The target is a DUF4160 domain-containing protein from Oscillatoriophycideae, and the binder is a nanobody, numbered here sequentially along the chain shown.

Target sequence: MPTVLREQGYRIVIYPNDHQPAHVHVLKAGGEIKVDISKLDEIQVIEVVKMKNKEALTALNLVIKNQKLLLSKWEEIHG

Starting nanobody sequence: EVQLVESGGGLVQPGGSLRLSCTASGMIGVILRMGWYRQAPGNQRELAATIYGAGSTDYADSVKGRFTISRDKNTVYLQMNSLKPEDTAVYYCHLGAYLDVFARYDYWGQGTQVTVSS

This is the structural model for those sequences.
Amino acid sequence: MPTVLREQGYRIVIYPNDHQPAHVHVLKAGGEIKVDISKLDEIQVIEVVKMKNKEALTALNLVIKNQKLLLSKWEEIHG
Amino acid sequence: EVQLVESGGGLVQPGGSLRLSCTASGMIGVILRMGWYRQAPGNQRELAATIYGAGSTDYADSVKGRFTISRDKNTVYLQMNSLKPEDTAVYYCHLGAYLDVFARYDYWGQGTQVTVSS
């Protein structure tokens, strides 16, 4: 199971077959947000699918707060 | 409407200390970074210190070892020690935030004067 973090009903996922730049998928209730985590000062949303802005912002905040852990997990999986 | 309210500026002798604070209020969204920029008369506004959402910090070379930035929720602090006359400037609070996941916004405080003089 490629889930690296669960919080507030969200799952943060890193797939083994994903490619650079470092990014994560955040899933909740059939919705998804894909977030580039490769740069500290430039967290960027790549894609949003079936997720309202409030939910997407919550997901984004979880990624921002955990960026260092998520980068570590990315390197563990793809490094 | 996001508002940034700075406090803590003032007049201090060389070698002295000041602590700036800035509180963000309103519909802030998700904070990417908060920080302090400064502008001396006749100069462009320059970064002094920034703190990112994950807790990492970045400082201008001219203030490293003397200034310390920290954040508690929507409030950012700048502890300024060993102040020098060249630190004299208006210090502006800065907020970088997402109000929409695709839209990053930069907000600025009104500024607080720091004067380092004998």

Structures and outcomes alike were computed, not measured: the effect of each sequence change was inferred from how a structure prediction model rated the interface.

Trial 1 paired G53M in CDR2 with V101I in CDR3. The G53M/V101I variant was predicted to look like a worse binder than the starting design, which remained the incumbent. V101 had rested against the target's V45, A56, L57 and L60. Isoleucine kept all four contacts, added the target's I33 and V48, and its backbone hydrogen-bonded to N53. M53, like the glycine before it, made only slight contact with the target, near I64. Elsewhere, the binder's L32 lost its contact with I43 and F102 lost V45, while the Y98 side chain moved its hydrogen bond from the backbone of I43 to that of V45. The extra contacts at 101 did not bring a better prediction, perhaps because the added bulk disturbed neighbouring residues.

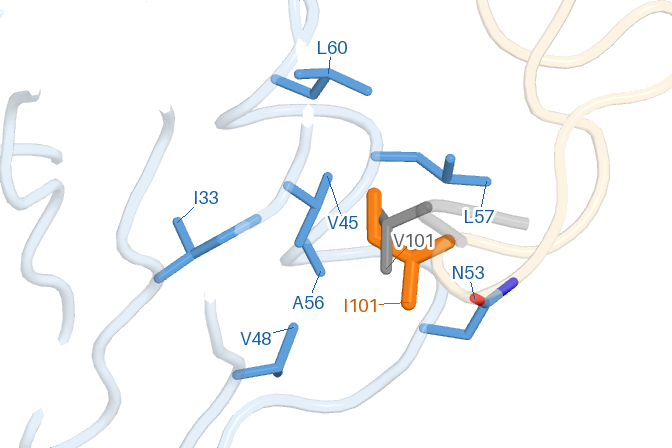
V101I, with the old side chain in gray, the new one in orange and the target's I33, V45, V48, N53, A56, L57 and L60 in blue. Dashes in these pictures mark polar contacts in a single prediction; the description keeps to bonds found in a majority of the models.

Trial 2 made two mutations in CDR2, A54N and S56N. Carrying A54N/S56N, the complex with the target was predicted to be more stable than the incumbent, and this variant took its place. A54 had touched the target only lightly around I64, K65 and Q67, and S56 had done no more near L40. In the new model, the N54 side chain hydrogen-bonded to the backbone of the target's L40 and to Q67, while N56 hydrogen-bonded to K68. A likely reason is that this edge of the target is polar, and asparagine's amide can form hydrogen bonds that alanine cannot. The two mutations came together, so their shares cannot be separated.

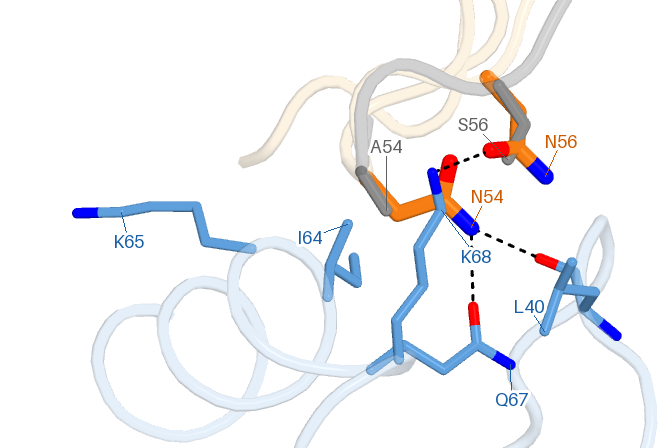
A54N and S56N, with the target's L40, I64, K65, Q67 and K68.

Trial 3 combined N54L with Y98F. Against the target, the N54L/Y98F variant was predicted to perform far worse than the incumbent, which was kept. L54 gave up both of N54's hydrogen bonds and lay against the target's L40 and K68 instead. F98 still contacted L60, but without tyrosine's hydroxyl it lost the hydrogen bond to the backbone of I43. N56 also lost its bond to K68, and V101 its contacts with I33 and V45. The plainest inference is that nonpolar contact did not repay the lost hydrogen bonds, though the pair does not show which mutation cost more.

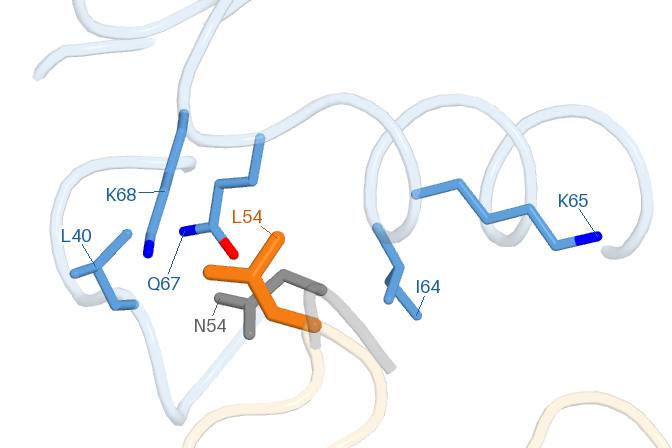
N54L, with the target's L40, I64, K65, Q67 and K68.

Trial 4 tested V30N in CDR1 with Y52I in CDR2. The prediction for V30N/Y52I was strongly affinity-reducing, and the incumbent stayed. V30 had sat against the target's L57 and N61, and Y52 against D41. With both replaced, the model no longer placed the interface reliably, so no contacts can be read for N30 or I52. One possible reason is that a polar asparagine suits the nonpolar side of L57 poorly, but the result belongs to the pair.

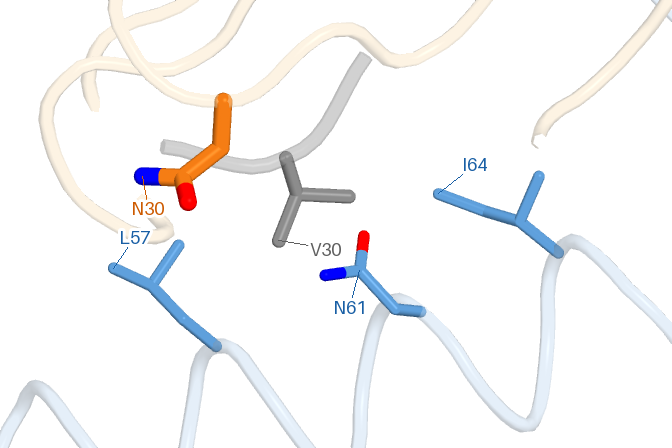
V30N, with the target's L57, N61 and I64.

Trial 5 joined Y52F to G53M. The Y52F/G53M variant was predicted to look like neither a better nor a worse binder than the incumbent, which was retained. F52 kept the contact with the target's D41, and M53 again made only light contact near I64 and K65. The binder's L32 and Y98 both gained contact with I64, while N56 lost its hydrogen bond to K68. Since phenylalanine held the same contact, the ring at 52 probably matters more than its hydroxyl.

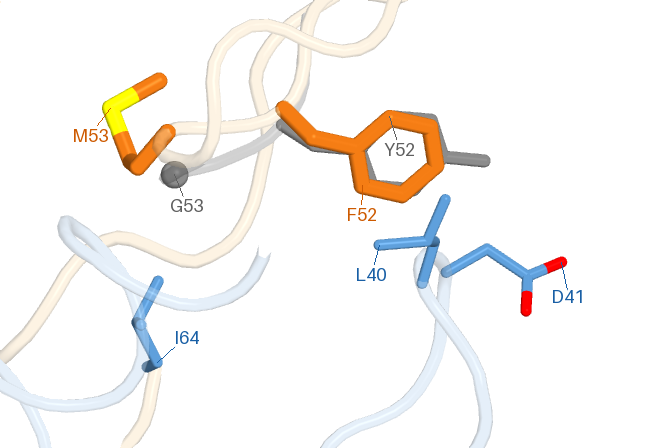
Y52F and G53M, with the target's L40, D41 and I64.

Trial 6 made two mutations in CDR3, Y98W and D100Y. Carrying Y98W/D100Y, the complex was predicted to be less stable than the incumbent, which was kept. W98 lost the hydrogen bond to the backbone of the target's I43 but lay against I43 and L60. D100 had only brushed N53 and L57, whereas Y100 settled against N53. Next door, V101 gained V48 but lost I33, L57 and L60. Perhaps the bulky ring at 100 crowded V101 out of its nonpolar surroundings. The pair leaves the merit of W98 itself open.

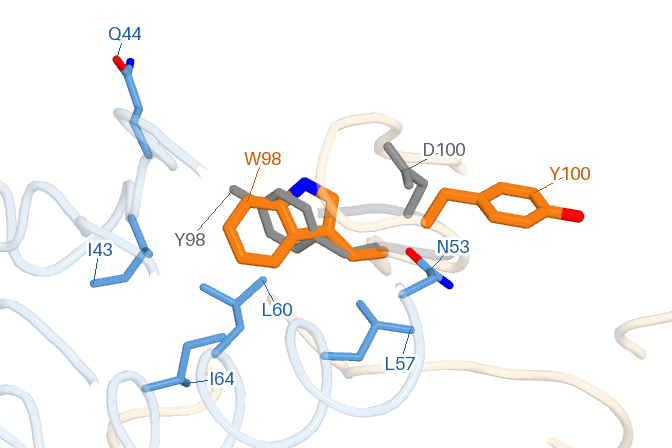
Y98W and D100Y, with the target's I43, Q44, N53, L57, L60 and I64.

Trial 7 introduced two arginines, N56R in CDR2 and L99R in CDR3. Against the target, the N56R/L99R variant was predicted to perform on par with the incumbent, which kept its place. R56 lost N56's hydrogen bond to K68 and made only loose contact with L40, D41 and K68. At 99, the leucine's backbone had hydrogen-bonded to the target's N53; that bond disappeared, leaving light contact with N53 and L57. V101 also lost I33. The contacts suggest a loss that the prediction did not show, and they do not explain why.

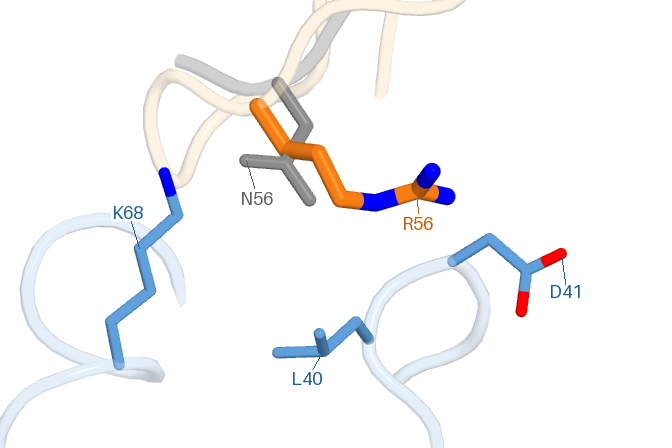
N56R, with the target's L40, D41 and K68.

Trial 8 placed methionines side by side in CDR3, D100M and V101M. The prediction for D100M/V101M was affinity-reducing, and the incumbent stayed. V101 had touched the target's I33, V45, A56, L57 and L60. M101 lost all five and met only N53, through side-chain contact and a backbone hydrogen bond. M100 did little more than graze N53. The Y98 hydrogen bond to the backbone of I43 and the L99 backbone bond to N53 were lost too. The likeliest reason is that the longer side chain at 101 did not fit where valine had, though D100M may have contributed.

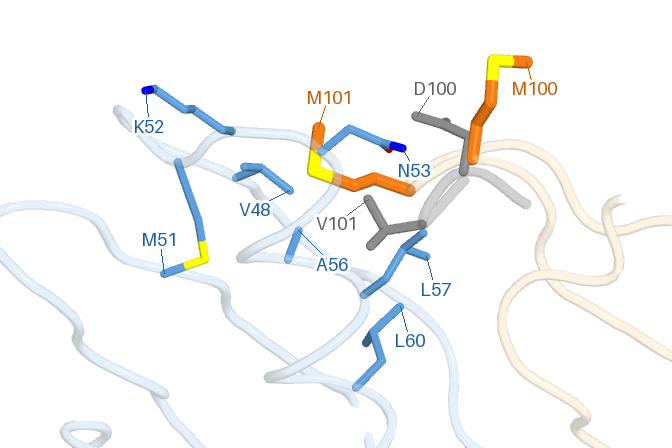
V101M and D100M, with the target's V48, M51, K52, N53, A56, L57 and L60.

Trial 9 combined I31Q in CDR1 with G53I in CDR2. The I31Q/G53I variant was predicted to look like a far worse binder than the incumbent, which remained. I31 had lightly touched the target's I64, and Q31 had no lasting contact. I53 did gain a nonpolar contact with I64, while V101 lost I33. The new contact evidently did not rescue the design. The contacts alone do not account for so large a drop, nor do they divide it between the mutations.

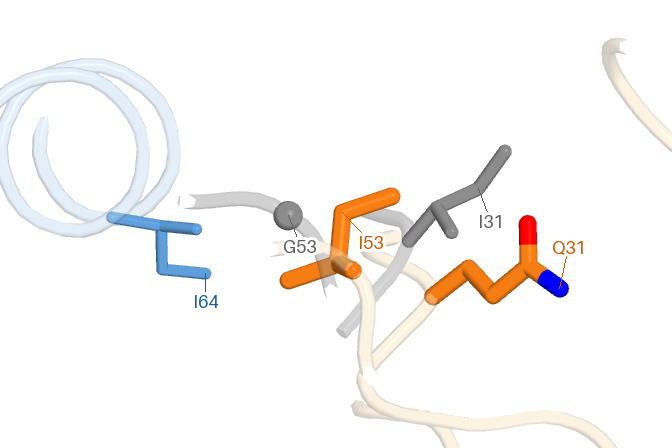
G53I and I31Q, with the target's I64.

Trial 10 swapped two nonpolar side chains in CDR3 for others, L99I and F102L. Carrying L99I/F102L, the complex was predicted to be as stable as the incumbent, which was kept. The backbone bond from position 99 to the target's N53 was lost, leaving I99 in light contact with N53 and L57. F102 had rested on V45 and V48, while the smaller L102 only skimmed V48. V101 also lost I33 and L60. Both replacements stayed nonpolar, which may be why the prediction held despite the thinner contacts.

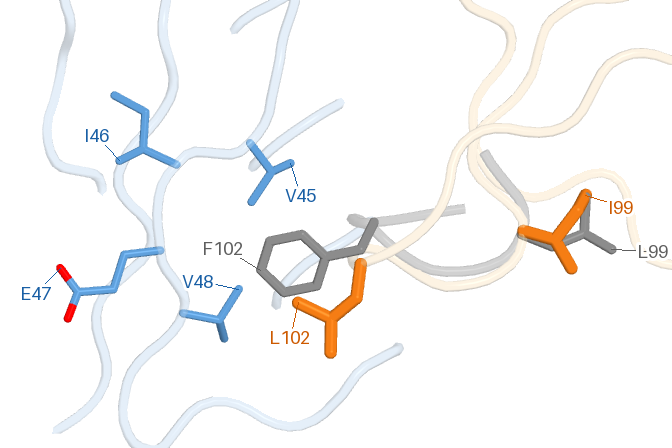
F102L and L99I, with the target's V45, I46, E47 and V48.

Trial 11 tested V30A alone in CDR1. Against the target, the V30A variant was predicted to perform better than the incumbent, and it became the new one. V30 had contacted the target's L57 and N61; A30 contacted L60 and N61. In CDR2, the N54 side chain exchanged its hydrogen bond to the backbone of L40 for one to D41, and its backbone gained a bond to K68. A smaller nonpolar side chain probably let the loop settle more favourably against this helix, and here the gain belongs to a single mutation.

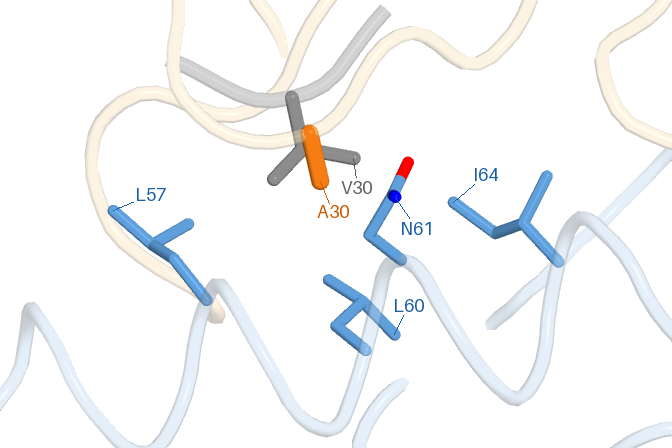
V30A, with the target's L57, L60, N61 and I64.

Trial 12 brought Y98W back, this time with Y105E. The prediction for Y98W/Y105E was affinity-enhancing, and this variant became the incumbent. Y98 had hydrogen-bonded to the backbone of the target's I43 and touched L60 and I64. W98 gave up that bond but lay against I43, L60 and I64. Position 105 had no lasting target contact before or after. N54 recovered its bond to the backbone of L40 while losing those to D41 and K68, and A30 lost N61. Tryptophan's broad aromatic surface plausibly suits this nonpolar patch, but the share owed to Y105E is unknown.

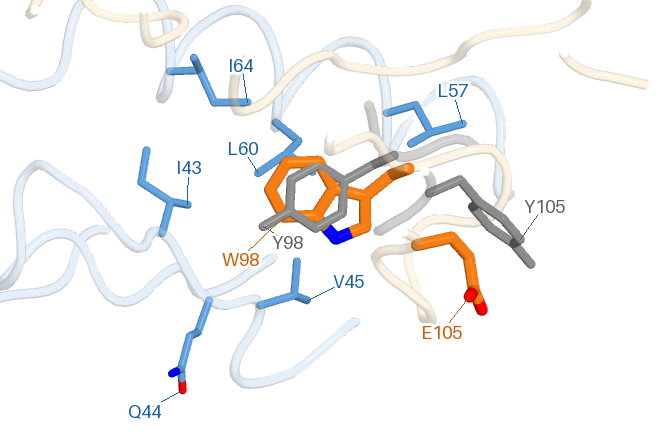
Y98W and Y105E, with the target's I43, Q44, V45, L57, L60 and I64.

Trial 13 paired L99G with R104P in CDR3. The L99G/R104P variant was predicted to look like a far worse binder than the incumbent, which stayed. G99 kept the backbone hydrogen bond to the target's N53. R104 had formed a salt bridge with the target's E42, whereas P104 had no lasting contact, and V101 lost V45. The loss of that charge pairing is a reasonable suspect, since proline carries no charge, but L99G was present as well.

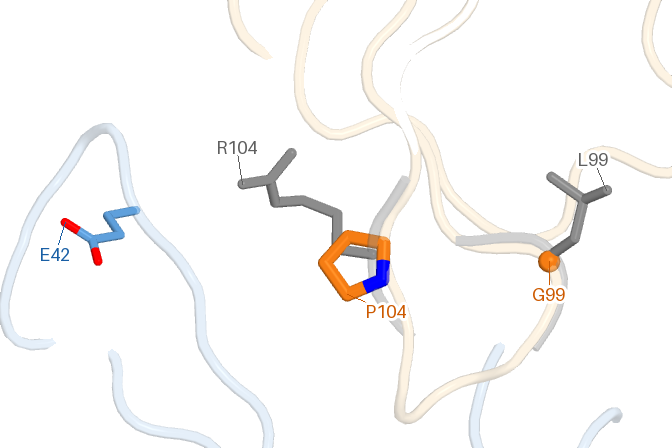
L99G and R104P, with the target's E42.

Trial 14 combined L99Q with F102L. Carrying L99Q/F102L, the complex was predicted to be as stable as the incumbent, which was retained. Q99 preserved the backbone bond to the target's N53. L102 exchanged phenylalanine's firmer contact with V48 for a light touch on V45 and V48, and V101 lost V45. Because position 99 met N53 through its backbone, its side chain could probably change at little cost.

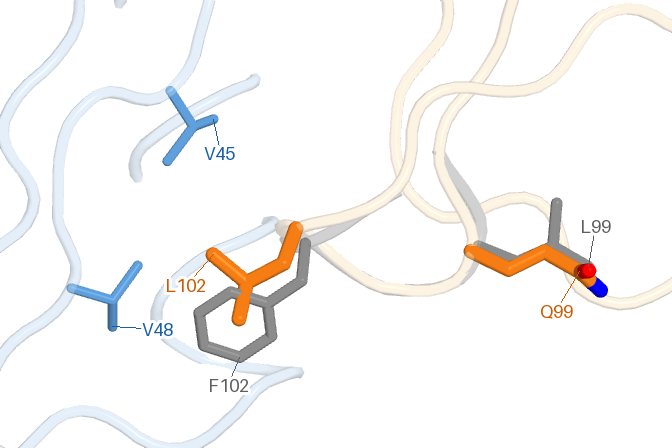
L99Q and F102L, with the target's V45 and V48.

Trial 15 tested G53A alone. Against the target, the G53A variant was predicted to perform worse than the incumbent, which was kept. G53 had lightly touched the target's I64 and K65, and A53 lightly touched I64 only. So small a change in contact does not explain the result; the added methyl group may simply have been unwelcome there.

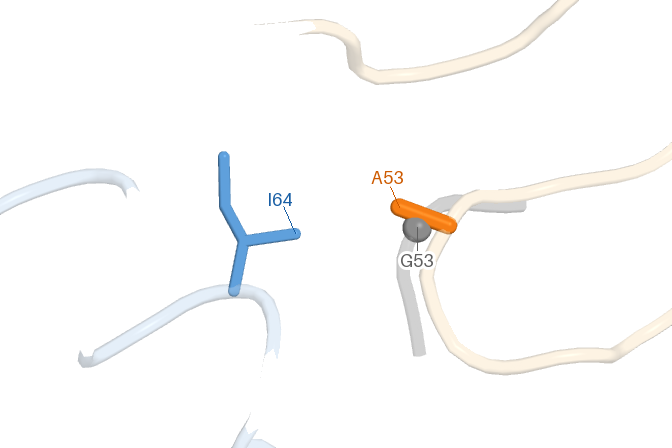
G53A, with the target's I64.

Trial 16 joined T57I in CDR2 to D100E in CDR3. The prediction for T57I/D100E was affinity-enhancing, and the variant replaced the incumbent. Position 57 had no lasting target contact with either residue. E100, like D100, stayed in light contact with the target's N53 and L57, keeping its negative charge. The contacts do not explain the gain or show which mutation supplied it.

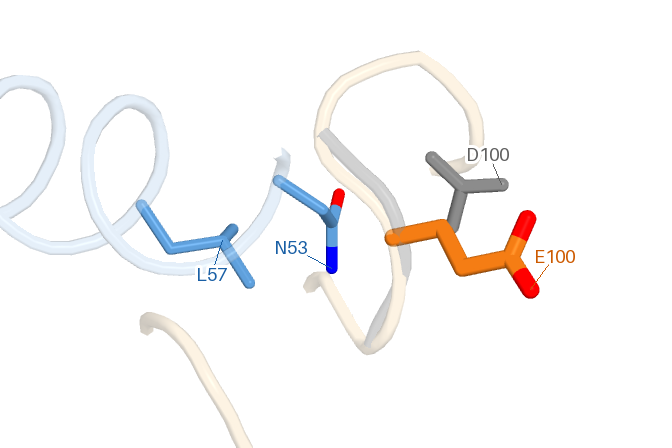
D100E, with the target's N53 and L57.

The design from trial 16 was the overall best, predicted to be far better than the starting nanobody.

Best nanobody sequence: EVQLVESGGGLVQPGGSLRLSCTASGMIGAILRMGWYRQAPGNQRELAATIYGNGNIDYADSVKGRFTISRDKNTVYLQMNSLKPEDTAVYYCHLGAWLEVFAREDYWGQGTQVTVSS

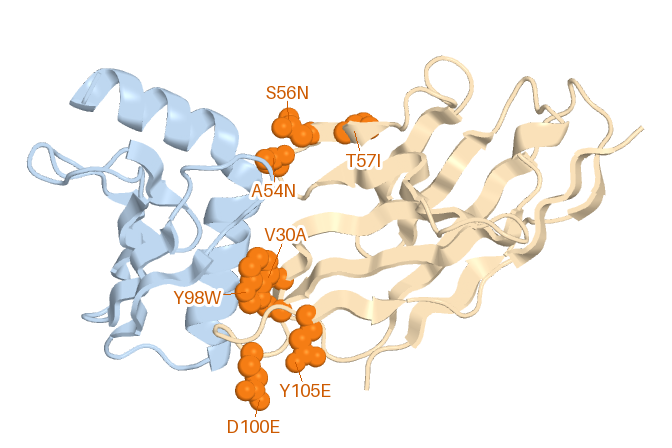
The whole final complex, with the target in pale blue, the binder in pale orange and the side chains that differ from the start as orange spheres.

Taken together, the predictions favor a binder that covers the target's nonpolar patch and hydrogen-bonds along its polar edge. At the patch, formed by the target's I43, V45, V48, A56, L57, L60 and I64, they favor valine at 101; isoleucine and methionine there both belonged to losing pairs. Position 98 calls for a large aromatic residue. Tryptophan appeared in one losing and one winning pair, so its value may depend on its partners. Leucine was tolerated at 102 in two pairs, and alanine at 30 beat valine on its own.

Along the edge, asparagine at 54 can reach L40 and Q67, and at 56 it can reach K68, although arginine at 56 held level in its pair. An aromatic ring at 52 suits D41, and arginine at 104 can pair with E42. Position 99 accepted varied side chains, but glycine there fell in a losing pair.

What to avoid is bulk at 53, where even alanine alone was predicted to hurt, and, more tentatively, tyrosine or methionine at 100, asparagine at 30 and proline at 104, each seen only in a losing pair. The gains that came with changes at 57 and 105 remain unexplained by contact, so they are weaker guides than the residues that touch the target.